# Mutating an antibody Fv against a Planctomycetia EF-hand domain-containing protein

Target, an EF-hand domain-containing protein from Planctomycetia: MTTLAAPTTWVESIGALRLPSRSDRRLRELMDRNNEGRLSPDEREELESLVELSESMSLVRAEALRLLGRSPQ

Starting Fv, numbered sequentially along each chain: VH: QVQLVQSGAEVKKPGSSVKVSCKASGDNFFTLVISWVRQAPGQGLEWMGGIKSYSGTPNYAPKFQDTVTITADKSTNTVYMEMRSLRSEDTAVYYCASWSFMQEPPLVLDPWGQGTLVTVSS VL: QSALTQPASVSGSPGQSITISCTGTSSDVEGFGFVSWYQQHPGKAPKLMIFDDSKRPSGVSNRFSGSKSGNTASLTISGLQVEDEADYYCSSLIISELRYVFGGGTKLTVL

Structure prediction before any mutation:
């Protein structure tokens, strides 16, 4: 078993992580373009990066909330 | 809303392989994580593995790692589960189920496909 | 082997309340975080009834409630009806592995 101790307040801040609103808006815009078949190659790379980041943040946030005994909002 | 539609029932001989499809309708296939869950007759639900639709990166339960291959085809919004070296105990209903990290609730398997019966008999 | 233990069966009469338990039984206690409950009628796909321990999806009757205390989650069905007769599965996600685990299932009989 490998574990690290961390301050509770730091774990709480991880549980509150969200994409900044401009990044979230950009991600949703790119997803709409993809669904409409209007995504350029550069925009596809940007979309894939934002999707990967968003997924990683969701998983890390979920684990932090689990450790704190809290439900996602 | 995402809907998942699976391919039809299959009857297979031991030692052969089967490839079941799961087509996602609706927008944002790119954001889906699709899992495969099987259920042998009279038995419970057993998670087999899943795949991130955007990257095509699969992960597997250890029990299935050597016999199952999960793939995604972004051009058709379809995920496939192929099981090799079939045995009679692989007779089961195979479900796909998904979640999206862009929609609530995340990390929960909803919706589910209708299921695909695979019968393996000699 | 399931990491989540459920009773094999429970029964109740119409109008009564019943509770189905789901207990983490492996060393993987950390994977017992957010519990979901699924209802499955014969020949049908599972249907999500409870998520995040206690939340109901839209369209699910408020007769279904979920709770979690320590290493045990509970699904309670009040005002039991004949159509509630089904198999019920708890589930949890091991987030670090993106791996779902299911309980063994509980057959609910309405007498």
């Amino acid at each position: 078993m490998t574990t690290l101790a961390a301050p509770t307040t730091w774990v709480e801040s991880i549980g509150a992580l969200r994409l900044p609103s401009r990044s979230d808006r950009r991600l949703r815009e790119l997803m709409d373009r993809n669904n409409e078949g209007r995504l350029s190659p550069d925009e596809r790379e940007e979309l894939e990066s934002l999707v990967e980041l968003s997924e990683s943040m969701s998983l890390v946030r979920a684990e932090a909330l689990r450790l704190l005994g809290r439900s996602p909002q | 809303q995402v809907q998942l539609v699976q391919s039809g029932a299959e009857v297979k001989k031991p030692g052969s392989s089967v490839k079941v499809s799961c087509k996602a309708s609706g927008d944002n296939f790119f954001t889906l994580v699709i899992s495969w869950v099987r259920q042998a007759p009279g038995q419970g639900l057993e998670w087999m593995g899943g795949i991130k639709s955007y990257s095509g990166t699969p992960n597997y339960a250890p029990k299935f790692q050597d016999t199952v291959t999960i793939t995604a085809d972004k051009s058709t919004n379809t995920v496939y589960m192929e099981m090799r070296s079939l045995r009679s105990e692989d007779t089961a209903v195979y479900y796909c189920a998904s979640w999206s990290f862009m929609q609530e609730p995340p990390l929960v398997l909803d919706p589910w496909g209708q299921g695909t019966l695979v019968t393996v008999s000699s | 082997q399931s990491a989540l233990t459920q009773p094999a069966s429970v029964s109740g009469s119409p109008g009564q309340s019943i509770t189905i338990s789901c207990t983490g039984t492996s060393s993987d206690v950390e994977g017992f975080g957010f519990v979901s409950w699924y209802q499955q009628h014969p020949g049908k796909a599972p249907k999500l009834m409870i998520f995040d321990d206690s939340k109901r999806p839209s369209g699910v009757s408020n007769r279904f409630s979920g709770s979690k205390s320590g290493n045990t989650a509970s699904l309670t069905i009040s005002g039991l009806q004949v159509e509630d007769e089904a198999d019920y599965y708890c589930s949890s996600l091991i987030i670090s592995e993106l791996r779902y685990v299911f309980g063994g299932g509980t057959k609910l009989t309405v007498l």

Every structure and every effect on binding here came from a prediction model, and nothing was measured.

## Round 1: heavy N28D

The binder with heavy N28D was predicted to be a weaker hit than the baseline, which was still the starting design. In CDR-H1, N28 had packed against target M31 and hydrogen-bonded to target N35. Aspartate only grazed them, and heavy M102 also lost its contact with M31. The two side chains are similar in shape, so the likely problem was trading an amide that can donate hydrogen bonds for a charged group that cannot.

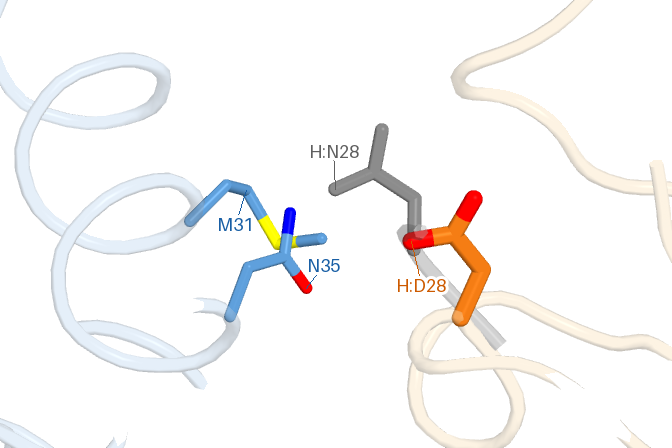
Heavy N28D beside target M31 and N35, with the old side chain in gray, the new one in orange and target residues in blue. The close-ups each come from a single predicted structure, whose polar contacts are dashed; the discussion ignores those that don't recur across predictions.

## Round 2: light D52G

Light D52G came out neutral for predicted binding. The CDR-L2 aspartate had rested against P72 in the target's C-terminal tail, whereas glycine made a backbone hydrogen bond to target S71. One modest contact apparently replaced another, and the baseline stayed.

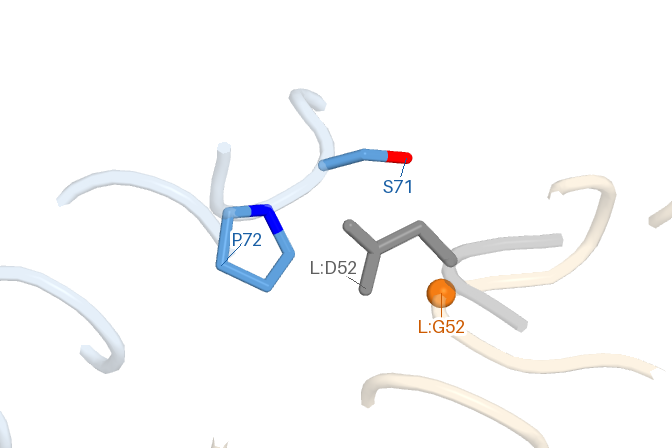
Light D52G with target S71 and P72.

## Round 3: heavy D27S

The heavy D27S variant was expected to bind as well as the baseline and was not kept. Serine hardly reached target N35, which the CDR-H1 aspartate had packed against, so that packing probably contributed little.

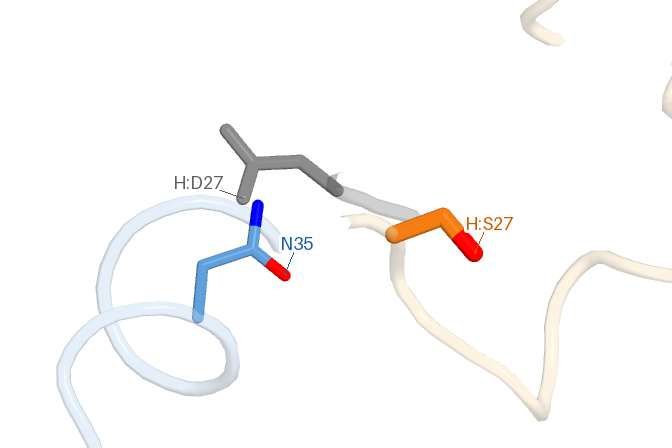
Heavy D27S next to target N35.

## Round 4: heavy W99R

Heavy W99R was a predicted improvement and became the baseline. The CDR-H3 tryptophan had only brushed target L59, but arginine formed a salt bridge with target E55. Heavy F30 also picked up a contact with target R44.

E55 already had a salt bridge to heavy K52 and a hydrogen bond to heavy Y54. A carboxylate can accept several partners, so the gain plausibly came from replacing an underused ring with another positive charge in reach of it.

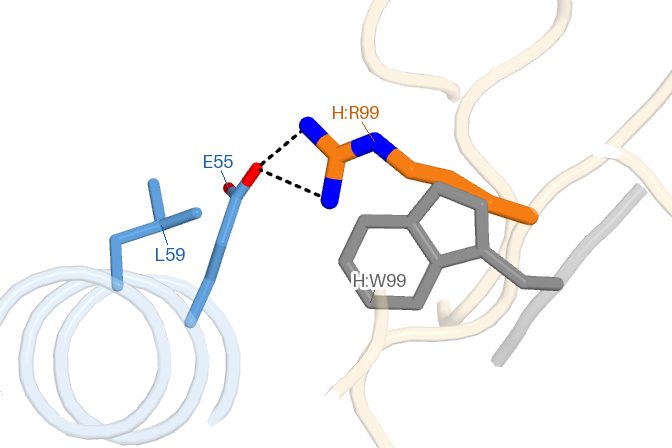
Heavy W99R with target E55 and L59.

## Round 5: light E30N

Modelling light E30N suggested unchanged binding, and it was set aside. On this baseline, the CDR-L1 glutamate had made only glancing contact with target E63. Asparagine gave a backbone hydrogen bond to target R66, but neither that bond nor removing the negative charge brought an evident benefit.

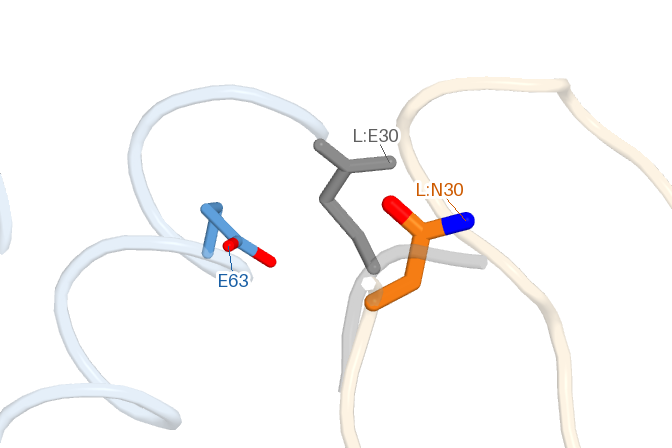
Light E30N near target E63.

## Round 6: heavy P106N

With heavy P106N, the binder was a comparable hit in the predictions, so proline stayed. This CDR-H3 position went from packing against target S58 to hydrogen-bonding with it. Polar groups give up water to pair with each other, which may explain the even trade.

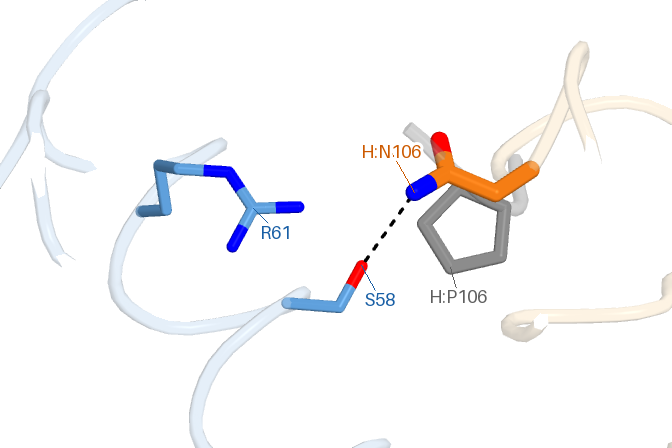
Heavy P106N with target S58 and R61.

## Round 7: light F32Y

The computed verdict on light F32Y was neutral, and it was not retained. Both rings sat in CDR-L1 with minimal contact to target R66, and the added hydroxyl found no target partner. Heavy T31 gained packing against target M31, without a net advantage.

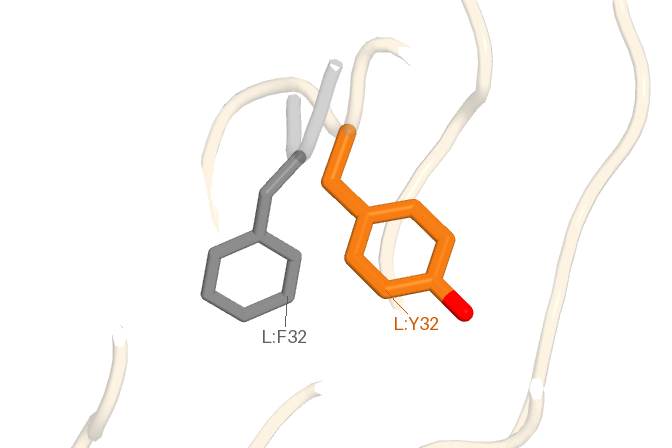
Light F32Y, with no target residue close enough to be drawn.

## Round 8: heavy Y54G

The heavy Y54G variant was predicted to bind less tightly than the baseline and was dropped. The CDR-H2 tyrosine had lain against target V51 and E52 while hydrogen-bonding to E55. Glycine made no lasting contact. Tyrosine seems to suit this partly greasy, partly acidic stretch of helix by offering both a ring and a hydroxyl, though removing them together did not show which mattered more.

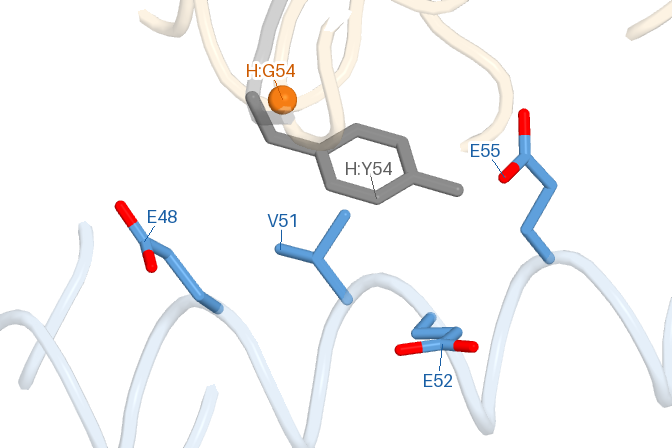
Heavy Y54G with target E48, V51, E52 and E55.

## Round 9: heavy D27Q

Heavy D27Q produced no predicted change, leaving the baseline in place. Glutamine packed against target N35 as aspartate had, and heavy T31 gained contact with target M31. Together with the serine result, this suggested that neither charge nor length mattered much at this CDR-H1 position.

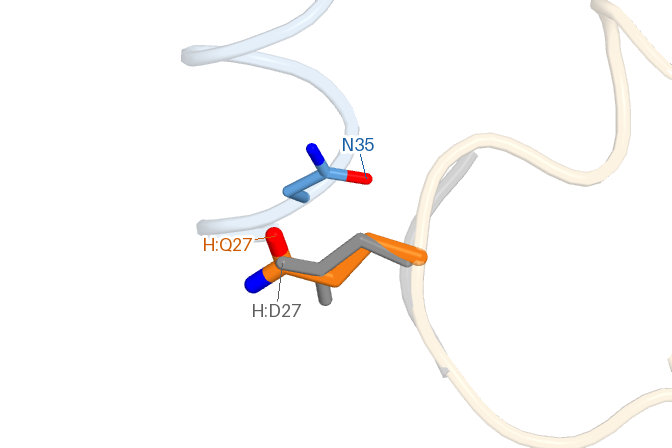
Heavy D27Q next to target N35.

## Round 10: light G33Q

The model pointed to poorer binding for light G33Q, so glycine stayed. Glutamine packed against target R66, which the CDR-L1 glycine had scarcely touched. However, light F34 lost its contact with target L65, and light I95 lost its contact with target L59. The added bulk, or the loss of glycine's backbone freedom, may have shifted the light chain and cost more in hydrophobic packing than it gained.

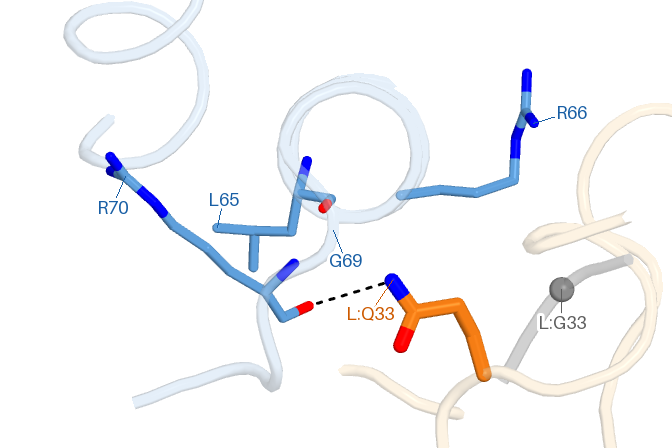
Light G33Q with target L65, R66, G69 and R70.

## Round 11: light F32M

Light F32M gave a predicted hit on par with the baseline and was not adopted. Methionine only skimmed target R66, just like phenylalanine and tyrosine. Binding did not appear to need an aromatic ring at this CDR-L1 position.

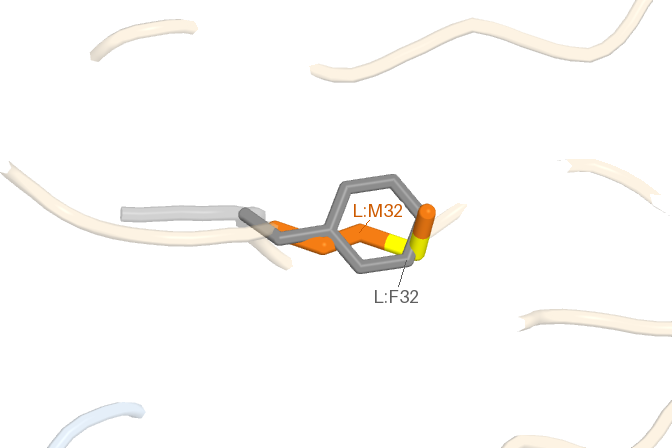
Light F32M, with no target residue near enough to be shown.

## Round 12: heavy F30I

Heavy F30I was computed to stabilize binding and joined W99R in the baseline. The CDR-H1 phenylalanine had packed against target R44, L47 and E48. Isoleucine kept only L47, while neighboring heavy T31 gained packing against target M31.

A compact, branched side chain may have let the loop settle better. The contacts alone did not explain the gain, since the same T31 contact had appeared in neutral rounds 7 and 9.

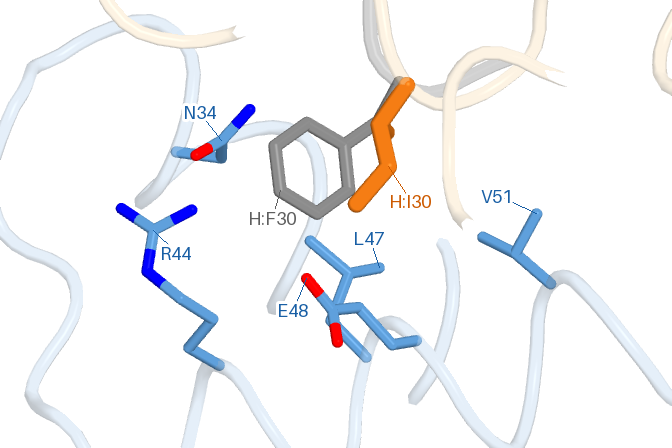
Heavy F30I with target N34, R44, L47, E48 and V51.

## Round 13: light E97Q

The light E97Q variant was expected to match the baseline and was not carried forward. Neither glutamate nor glutamine at this CDR-L3 position made steady contact with the target, consistent with the charge mattering little there.

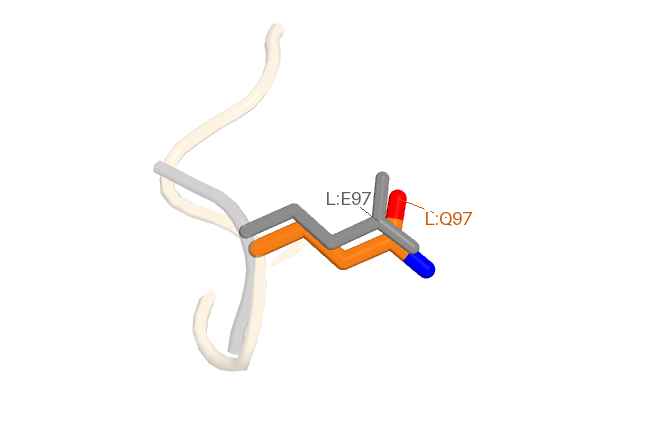
Light E97Q, with no target residue close enough to be drawn.

## Round 14: light L98E

Light L98E improved on the baseline in the predictions and was kept. The CDR-L3 glutamate preserved leucine's packing against target L59 but brought a negative charge close to target E55, which would ordinarily be unfavorable.

The heavy chain's contacts changed too. Heavy V33, F101 and L107 gained packing against target E55, L27 and L59 respectively, while heavy K52 lost its packing against E55. The benefit may therefore have been indirect, through better seating of the heavy chain, with the positive charges around E55 perhaps softening the repulsion.

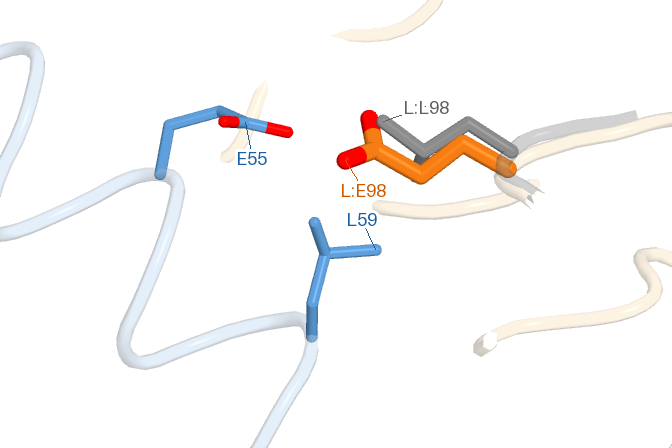
Light L98E with target E55 and L59.

## Round 15: heavy F101Y

Predictions for heavy F101Y indicated poorer binding, and phenylalanine stayed. In CDR-H3, F101 had nestled against target L27, V51, S54 and E55. Tyrosine retained only a faint contact with E55, and heavy V33 lost its packing on that residue. The site was probably too snug or too nonpolar for the extra hydroxyl.

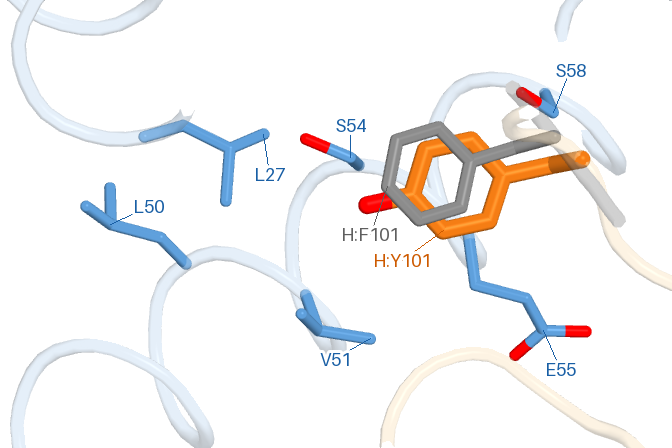
Heavy F101Y with target L27, L50, V51, S54, E55 and S58.

## Round 16: light E97Q

Light E97Q, now tried alongside L98E, was again a comparable hit by prediction and was not kept. Neither side chain engaged the target steadily, so the new acidic neighbor in CDR-L3 had apparently not made this charge important.

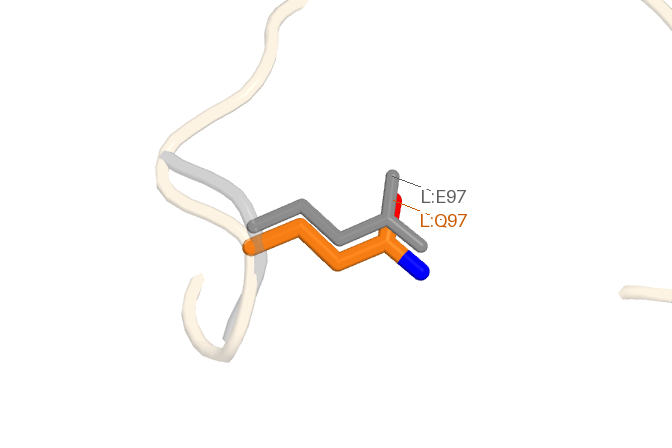
Light E97Q on the later baseline, with no target residue near enough to be shown.

## The resulting design

The best design combined heavy W99R, heavy F30I and light L98E. It was predicted to bind far better than the starting Fv, with a confidently modelled interface.

Its sequence: VH: QVQLVQSGAEVKKPGSSVKVSCKASGDNFITLVISWVRQAPGQGLEWMGGIKSYSGTPNYAPKFQDTVTITADKSTNTVYMEMRSLRSEDTAVYYCASRSFMQEPPLVLDPWGQGTLVTVSS VL: QSALTQPASVSGSPGQSITISCTGTSSDVEGFGFVSWYQQHPGKAPKLMIFDDSKRPSGVSNRFSGSKSGNTASLTISGLQVEDEADYYCSSLIISEERYVFGGGTKLTVL

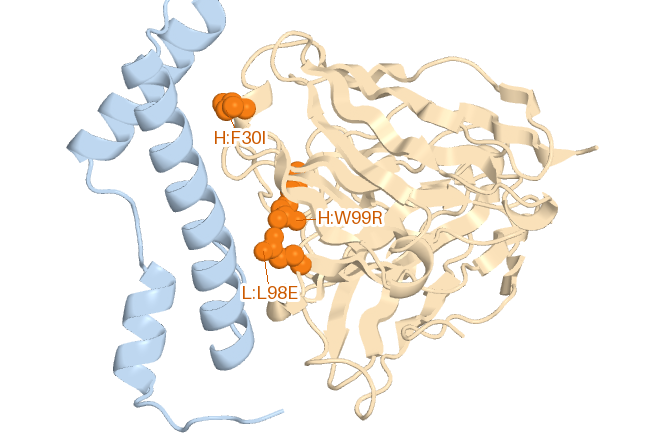
The whole final complex, with the target in pale blue, the binder in pale orange and side chains that differ from the start as orange spheres.

## What this target wants from a binder

The predictions favored surrounding target E55 with positive charges and hydrogen-bond donors: heavy R99, K52 and Y54. Heavy K74, in the framework, added a salt bridge to target E48.

On the neighboring helical surface, they favored phenylalanine at heavy 101 against target L27 and V51, isoleucine over phenylalanine at heavy 30 against target L47, and a neutral amide at heavy 28 for target M31 and N35.

On the light chain, F34 and I95 covered the target's stretch from L59 to P72, though neither was mutated. Glycine was preferred over glutamine at light 33. Glutamate beat leucine at light 98, probably for reasons particular to this interface.

The models argued against an acid at heavy 28, stripping the side chain from heavy 54, a hydroxyl on the ring at heavy 101 and added bulk at light 33. Heavy 27 and 106 and light 30, 32, 52 and 97 tolerated the substitutions tried, with no predicted gain even where a new hydrogen bond formed.